Biochemist: A histidine stands out from a helical face of our target, a GIY-YIG domain-containing protein from Selenomonadaceae, and a nanobody is modelled against it. Numbering is sequential along each chain.

The target is: MNYAYLLACADDSLYAGWTNDLRRRLAAHNDGTGSKYTRARRPVKFVYAEAFSTKEEAQKREYEIKKMRRSERLSLVRAGERRADMAALLSHINTEDAEQRRILNDGKESHADGRRVQ

The starting binder is: EVQLVESGGGVVQPGGSLRLSCAASGFTISDNIMYWYRQAAGIERELIARITKRGNAGYVDSVKGRFTISRDNSENTMYLQMNSLRAEDTGLYYCAKLELGPGYSSILLIWGQGTLVTVSS

Backbone model:
């Protein structure tokens, strides 16, 4: 399965991307290897995704989303909250990533309280 | 057989409080991430809150600070405490369990029947 997605960054900006593995992609963004843009704006979380059977479809959709103004991207986020299955999946993935980062940070004397439904 | 039964809905005035319950059978609630959804008339269900296996809560912005999710593992029951209720909180409230196939090959939400919350002056 391939996805076009939006991340909410720590500065409230919206980053568009595509992936064939949502879990791995979120981890890469939050460990600083995902992109220069998101590395400077960690932590990030998924706020929107669309599923496609092909890589080409997901990449085309990512391109379309990248051309959107912020208000249009926010409209996608709001519509995505009403897609019950995808909303639950993104909440699950965000929760797993935040918990994994908390476990790693507890081993290094770092504090993070970042688990949210968002 | 997996079942979820919501209860505790009713009619309240703006600013009022309600506590919803979600009784689970056929599975252990603390072995799962559990969710609350709500549905206003003419709108799709929206995710509002979740509780992790470890008991950590998360909320959407529209309910944050007003709603509290919790559970009682000995009763296999999840709760939603709703305070400072507003007319926009009116709707049918559902608890849900997410079932994921290997590698997210399937995504299934298992729902209860819902409990109606009406906030009116």
């Amino acid at each position: 399965m391939n996805y076009a997605y939006l991340l909410a960054c720590a500065d409230d900006s919206l980053y568009a991307g595509w992936t064939n593995d949502l879990r791995r992609r979120l981890a890469a963004h939050n460990d600083g290897t995902g992109s220069k843009y998101t590395r400077a704006r960690r932590p990030v979380k998924f706020v929107y995704a669309e599923a496609f059977s092909t890589k080409e479809e997901a990449q085309k959709r990512e391109y379309e989303i990248k051309k959107m103004r912020r208000s249009e991207r926010l409209s996608l986020v709001r519509a995505g909250e009403r897609r019950a299955d995808m909303a639950a999946l993104l909440s699950h993935i965000n929760t797993e990533d935040a918990e994994q980062r908390r476990i790693l940070n507890d081993g290094k004397e770092s504090h993070a309280d970042g688990r949210r439904v968002q | 057989e997996v079942q979820l039964v919501e209860s505790g809905g009713g009619v309240v005035q703006p600013g009022g409080s309600l506590r919803l319950s979600c009784a689970a059978s056929g599975f252990t609630i603390s072995d799962n991430i559990m969710y609350w959804y709500r549905q206003a008339a003419g709108i799709e269900r929206e995710l509002i809150a979740r509780i992790t296996k470890r008991g950590n809560a998360g909320y959407v912005d529209s309910v944050k600070g007003r709603f509290t999710i919790s559970r009682d593992n000995s009763e296999n029951t999840m709760y939603l405490q709703m305070n400072s209720l507003r007319a926009e909180d009116t709707g049918l409230y559902y608890c849900a369990k997410l079932e994921l196939g290997p590698g997210y090959s399937s995504i299934l939400l298992i729902w209860g029947q819902g409990t109606l919350v009406t906030v009116s002056s």

How are its mutations judged?

Structural biologist: Every structure and outcome is inferred from a computed model of the interface, with nothing measured. Each candidate is compared with the template, the best design so far. That histidine is target His92.

Biochemist: Binder Ile107 grazes target Asp85 and Leu89, while Leu109 rests on target Ala84, Asp85 and Ala88. How does p.Ile107Thr with p.Leu109Met stack up against the template?

Structural biologist: Far behind in predicted binding. No reliable pose emerges, so neither mutation can be singled out.

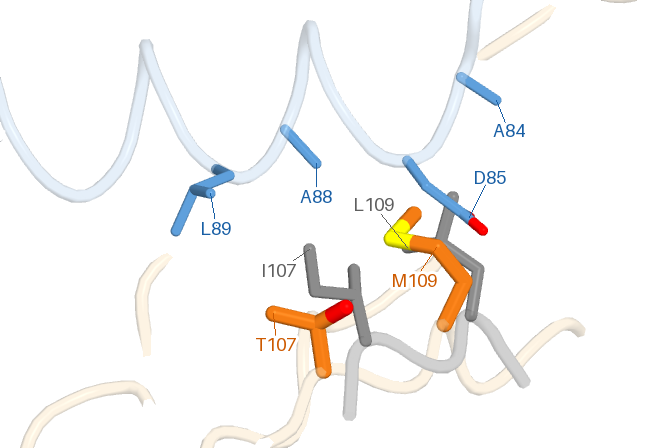
Mutations p.Ile107Thr and p.Leu109Met, with old side chains gray, new ones orange, and target Ala84, Asp85, Ala88 and Leu89 blue. Each close-up shows one of several predicted models, with close polar atoms joined by dashes; the description keeps to bonds found in a majority of the models.

Biochemist: Tell me whether p.Leu109Val alone, over that same patch, affects binding.

Structural biologist: It seems to: predicted binding weakens. The pose is uncertain, but valine may be too short to cover the target's alanines.

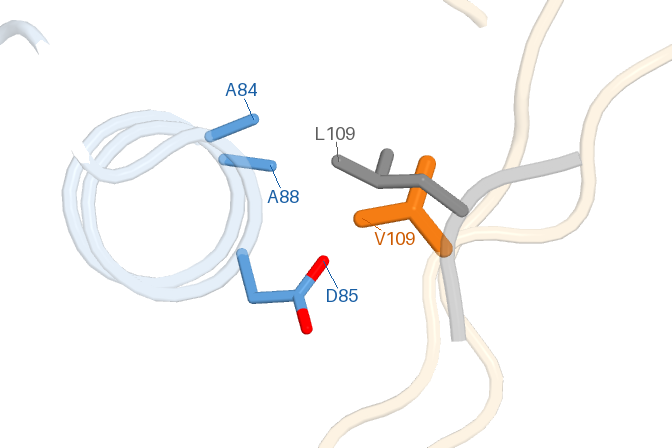
Mutation p.Leu109Val beside target Ala84, Asp85 and Ala88.

Biochemist: Binder Tyr59, in CDR2, has no lasting target contact. In which direction does p.Tyr59Ile push binding?

Structural biologist: Downward, in the model, with no dependable placement. The contacts don't explain why.

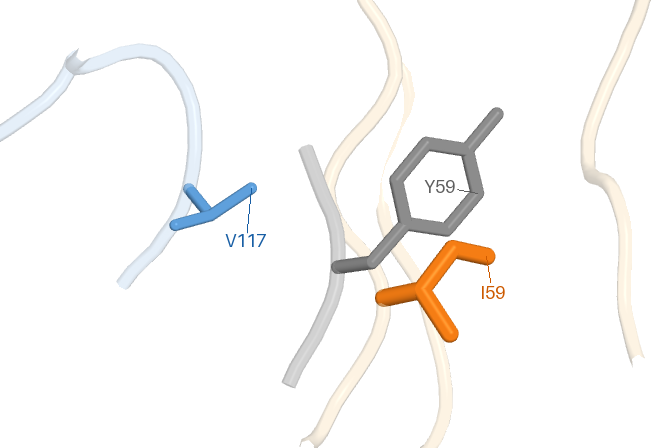
Mutation p.Tyr59Ile shown with target Val117.

Biochemist: Binder Thr52, also in CDR2, leans on target Thr95. Is p.Thr52Ser a gain, a loss or neutral?

Structural biologist: A predicted gain, and it becomes the template. Binder Ser52 and Asn56 both hydrogen-bond to target Glu99, which loses its salt bridge with binder Arg54. Removing the methyl probably lets the hydroxyl approach the carboxylate.

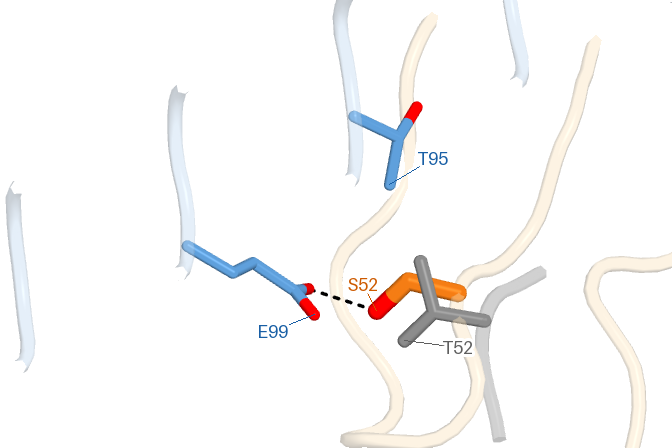
Mutation p.Thr52Ser beside target Thr95 and Glu99.

Biochemist: Would p.Ser52Asn, replacing that new partner of target Glu99, mature affinity?

Structural biologist: No, it sharply erodes predicted affinity. Asparagine keeps the bond, but binder Ile33, Arg54 and Leu98 lose packing against target Thr95, Glu99 and Ala88, respectively. Its extra bulk may shift the binder.

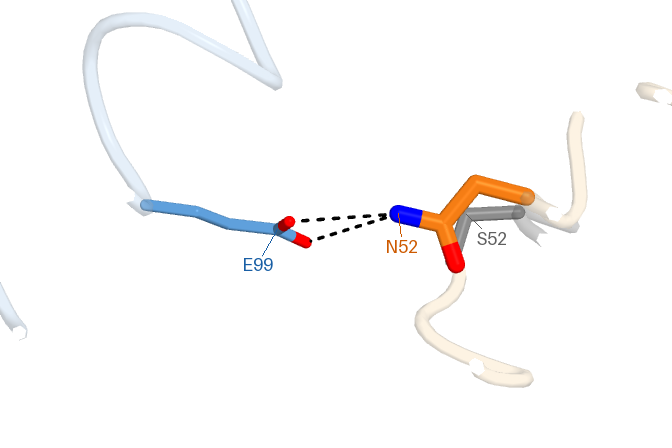
Mutation p.Ser52Asn near target Glu99, with the old binder overlaid on the new pose.

Biochemist: Binder Tyr104, in CDR3, lies against target Leu89 and Ile93. Explain what p.Tyr104Ala does.

Structural biologist: It impairs modelled binding. Alanine only brushes target Tyr3, Arg23 and Leu89, presumably leaving the hydrophobic patch poorly covered.

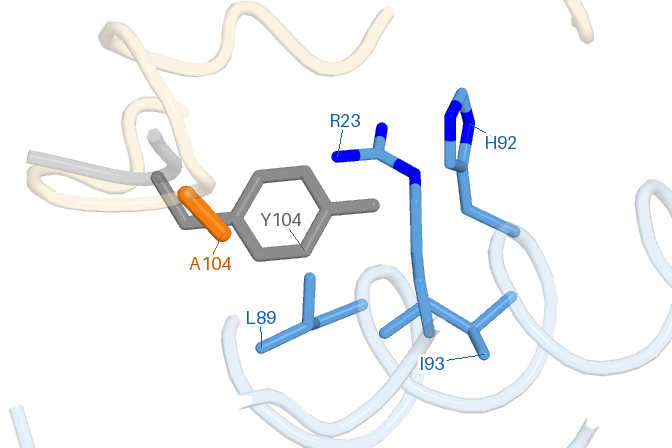
Mutation p.Tyr104Ala among target Arg23, Leu89, His92 and Ile93.

Biochemist: Binder Tyr35, in CDR1, touches target Ala88 and hydrogen-bonds to the backbone there and at His92. How does p.Tyr35Met compare with the template?

Structural biologist: Roughly level, by prediction, so tyrosine stays. Methionine still covers Ala88, and a new bond from binder Arg50 to target Ser91 may offset the lost contacts.

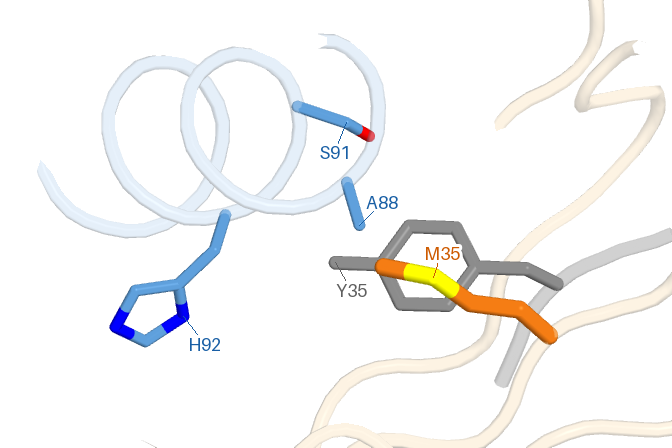
Mutation p.Tyr35Met beside target Ala88, Ser91 and His92.

Biochemist: Binder Arg50 hydrogen-bonds to target Thr95, and binder Leu109 covers the alanine patch. Does p.Arg50Thr with p.Leu109Gly affect binding?

Structural biologist: Apparently so: computed binding weakens greatly. Threonine scarcely reaches target Ser91 and Thr95, and glycine holds no contact. Either truncation could be responsible.

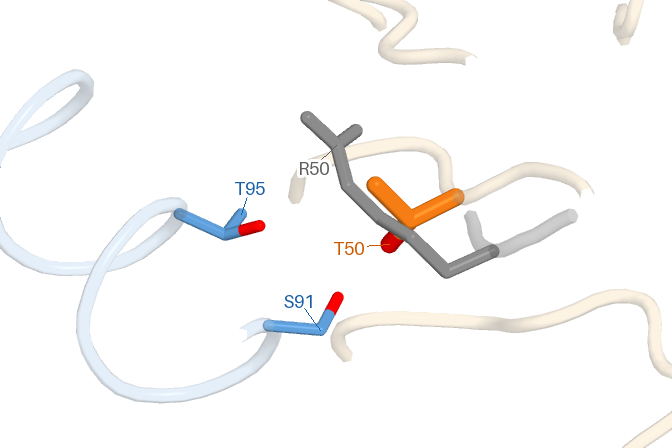
Mutation p.Arg50Thr beside target Ser91 and Thr95.

Biochemist: Which way does p.Arg50Thr push binding alongside p.Ile107His, where isoleucine now sits against target Asp85 and Leu89?

Structural biologist: Downward, the model says. Histidine keeps those contacts, and binder Tyr104 gains bonds to target His92 and Glu96, but threonine misses target Thr95. That loss may matter, though the histidine's effect isn't isolated.

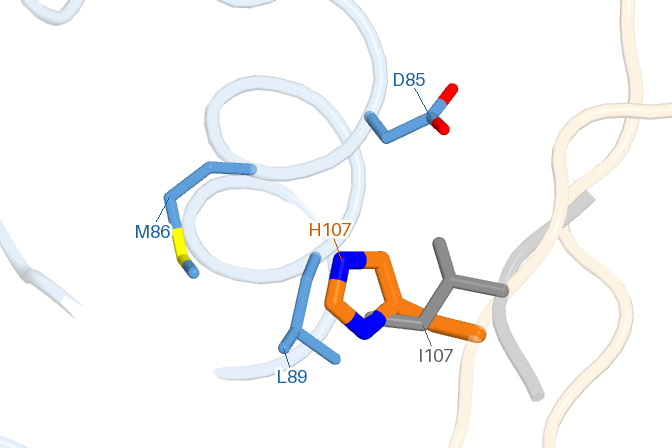
Mutation p.Ile107His beside target Asp85, Met86 and Leu89.

Biochemist: How would you label p.Tyr104Gly, which removes the ring lying on target Leu89 and Ile93?

Structural biologist: A large predicted loss, without a trustworthy pose. Glycine probably gives up the packing, as alanine does, and also loosens the loop.

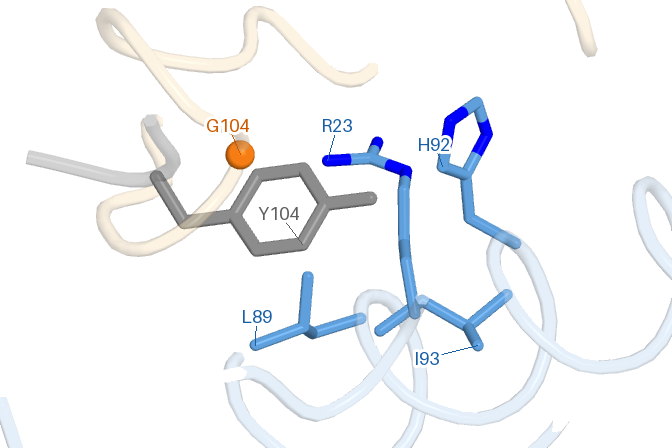
Mutation p.Tyr104Gly among target Arg23, Leu89, His92 and Ile93.

Biochemist: Is p.Leu109Ile, where leucine spans target Ala84, Asp85 and Ala88, affinity-maturing?

Structural biologist: No, expected affinity stays flat, and leucine remains. Isoleucine holds Ala84 and Asp85, and binder Arg54 regains its salt bridge to target Glu99. Being a carbon larger than valine may give isoleucine enough reach.

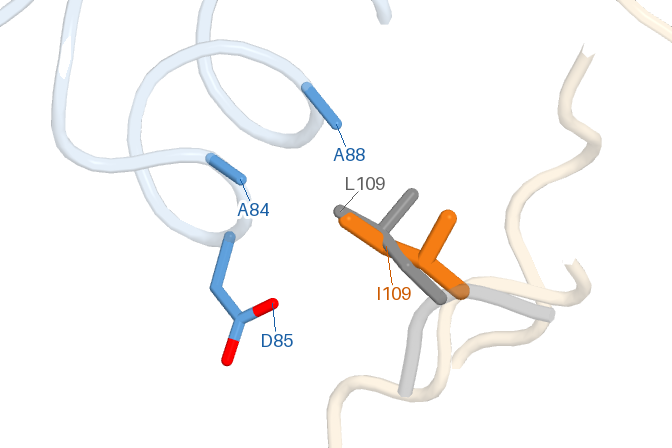
Mutation p.Leu109Ile beside target Ala84, Asp85 and Ala88.

Biochemist: What does p.Arg50Tyr with p.Tyr104Ile do? The arginine bonds to target Thr95, and the original tyrosine covers target Leu89 and Ile93.

Structural biologist: The pair leaves predicted binding about unchanged and isn't kept. Binder Tyr50 meets target Ser91, and Ile104 meets target Arg23 and Leu89. Both may be adequate substitutes, or their effects may cancel.

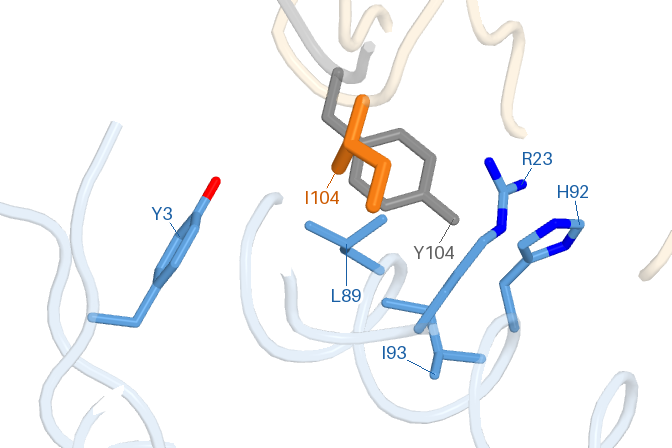
Mutation p.Tyr104Ile among target Tyr3, Arg23, Leu89, His92 and Ile93.

Biochemist: Binder Leu98 nestles against target Ala88 and His92. How does p.Leu98Met stack up when p.Tyr104Trp also replaces the ring on target Leu89 and Ile93?

Structural biologist: Far behind the template, as modelled. Methionine adds target Leu89 and tryptophan adds target Arg23, yet binder Leu100 leaves Leu89 and binder Asn56 loses its bond to target Glu99. Either newcomer may crowd its neighbours.

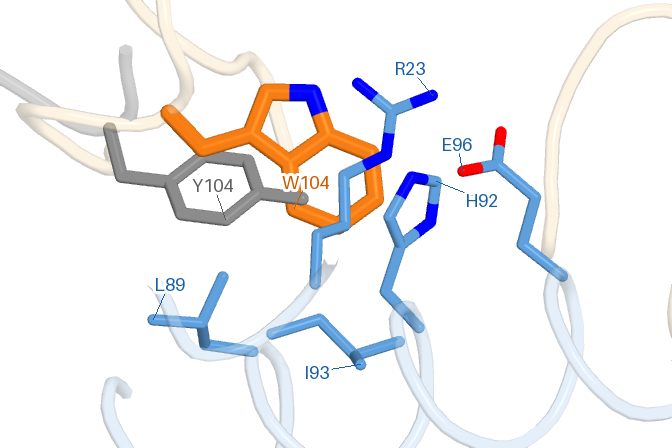
Mutation p.Tyr104Trp among target Arg23, Leu89, His92, Ile93 and Glu96.

Biochemist: Tell me whether p.Leu98Asn alone, facing target Ala88 and His92, affects binding.

Structural biologist: It seems to: predicted binding falls steeply, and no pose is convincing. An amide is probably costly to bury where leucine fits.

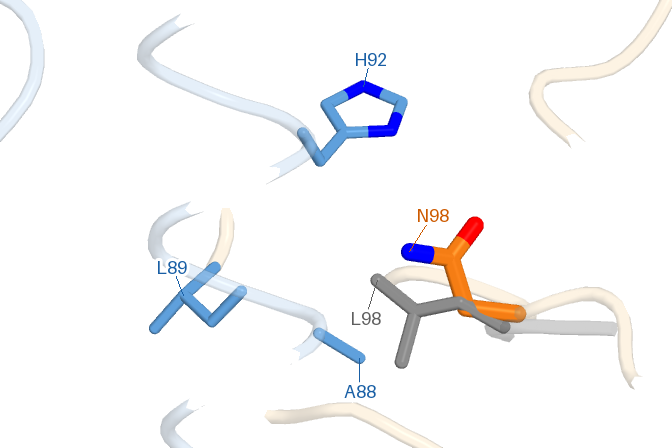
Mutation p.Leu98Asn beside target Ala88, Leu89 and His92.

Biochemist: Binder Leu98 and Leu109 both touch target Ala88. Where does p.Leu98Val with p.Leu109Phe send binding?

Structural biologist: Far downward, by prediction. The placement is unreliable, but shrinking one side chain while enlarging the other may spoil their joint fit on the helix.

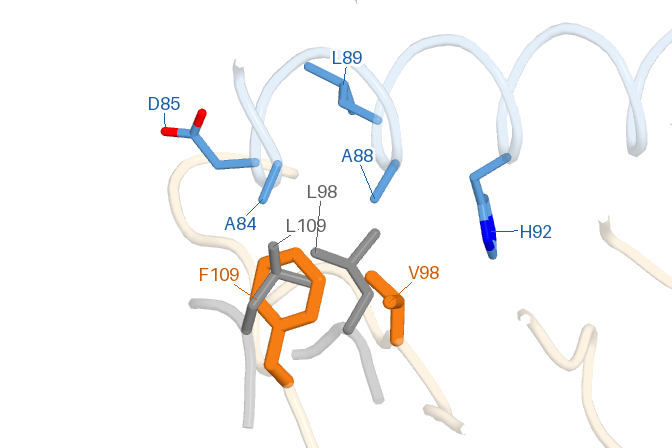
Mutations p.Leu98Val and p.Leu109Phe with target Ala84, Asp85, Ala88, Leu89 and His92.

Biochemist: Binder Tyr35 bonds to the target backbone at Ala88 and His92. Gain, loss or neutral for p.Tyr35Leu?

Structural biologist: Neutral in the model, so the template stands. Leucine touches Ala88 and, as with methionine, binder Arg50 picks up target Ser91, perhaps balancing the packing lost nearby.

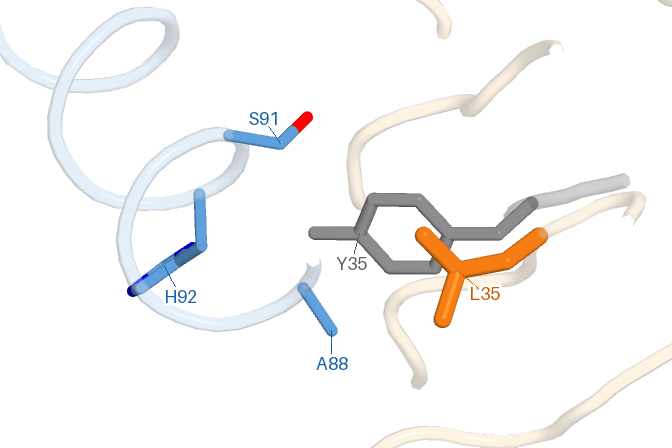
Mutation p.Tyr35Leu beside target Ala88, Ser91 and His92.

Biochemist: Would p.Tyr35Phe, removing just the hydroxyl behind those backbone bonds, mature affinity?

Structural biologist: Yes, predicted affinity rises, and this candidate becomes the template. Phenylalanine lies against target Ala88 and Ser91. Since methionine and leucine only break even, the ring seems useful, while burying the hydroxyl may cost more than its bonds repay.

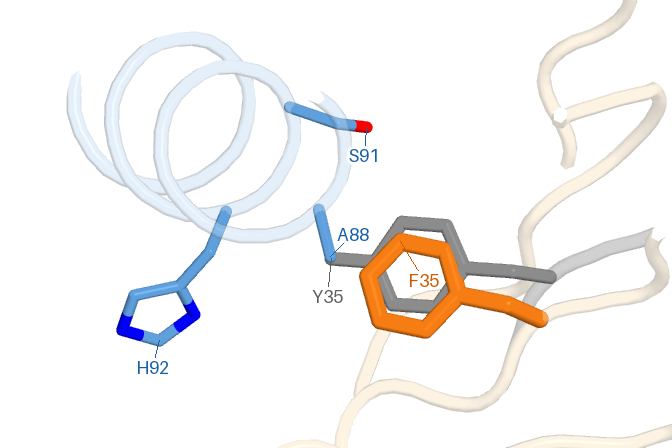
Mutation p.Tyr35Phe beside target Ala88, Ser91 and His92.

Biochemist: Binder Ile33, in CDR1, rests on target His92. Explain what p.Ile33Arg does.

Structural biologist: It impairs computed binding. Arginine still touches His92, but binder Leu98 no longer does, suggesting that the long, charged chain disturbs packing around the histidine.

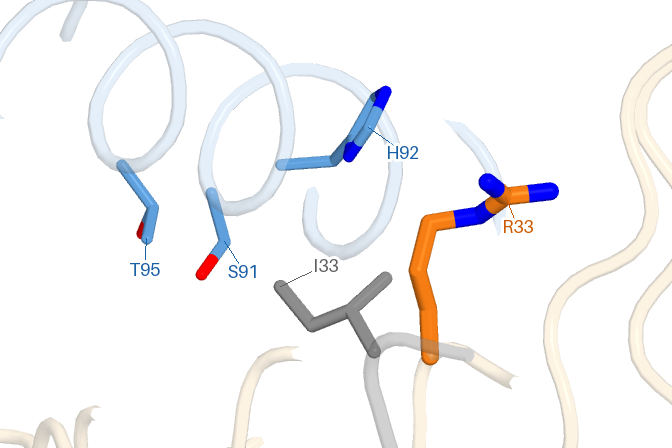
Mutation p.Ile33Arg beside target Ser91, His92 and Thr95.

Biochemist: Binder Ile107 contacts target Asp85 and Leu89, while binder Leu108 has no regular target partner. How does p.Ile107Phe with p.Leu108Arg compare with the template?

Structural biologist: Ahead in predicted binding, so both are kept. Phenylalanine also reaches target Met86, and arginine skims Asp85. Binder Tyr104 gains bonds to target His92 and Glu96, although binder Leu100 leaves Leu89. Broader packing or charge attraction could help, but neither mutation is tried alone.

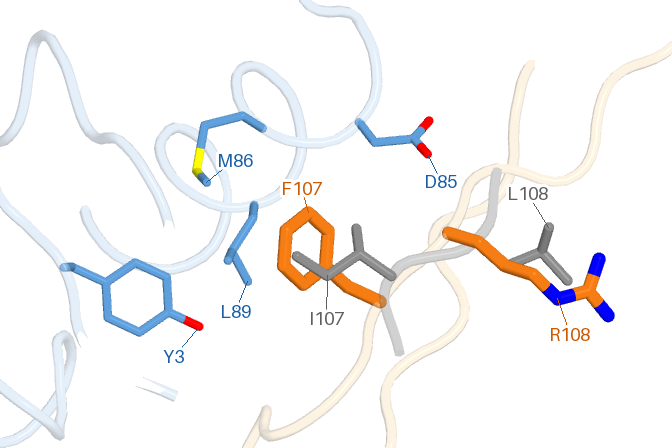
Mutations p.Ile107Phe and p.Leu108Arg with target Tyr3, Asp85, Met86 and Leu89.

Biochemist: Which design is best overall?

Structural biologist: That one, carrying p.Tyr35Phe, p.Thr52Ser, p.Ile107Phe and p.Leu108Arg. It is predicted to bind far better than the start, with a confidently modelled interface.

Its sequence is: EVQLVESGGGVVQPGGSLRLSCAASGFTISDNIMFWYRQAAGIERELIARISKRGNAGYVDSVKGRFTISRDNSENTMYLQMNSLRAEDTGLYYCAKLELGPGYSSFRLIWGQGTLVTVSS

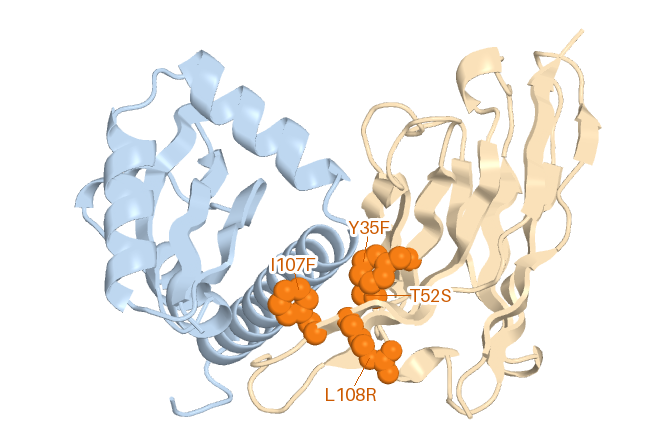
The final complex, with target pale blue, binder pale orange and side chains that differ from the start as orange spheres.

Biochemist: So what does this target want from a binder?

Structural biologist: The predictions favor hydrophobic cover along the target helix from Ala84 to Ile93. On the binder, that means phenylalanine at 35, leucine at 98, leucine or isoleucine at 109, and isoleucine at 33 against target His92. Position 104 suits a large side chain, with tyrosine offering both packing and hydrogen bonds, and Phe107 and Arg108 are favored as a pair. Binder framework residues Tyr37, Ile43, Glu44 and Trp111 contact target Arg82 or Ala84, but are never varied.

Further along the helix, the predictions favor polar partners: binder Arg50 for target Thr95, and a small serine at binder 52, with Asn56, for target Glu99. They disfavor asparagine at binder 52 or 98, arginine at 33, valine at 109, alanine or glycine at 104, and isoleucine at 59, even though the tyrosine there makes no steady contact with the target.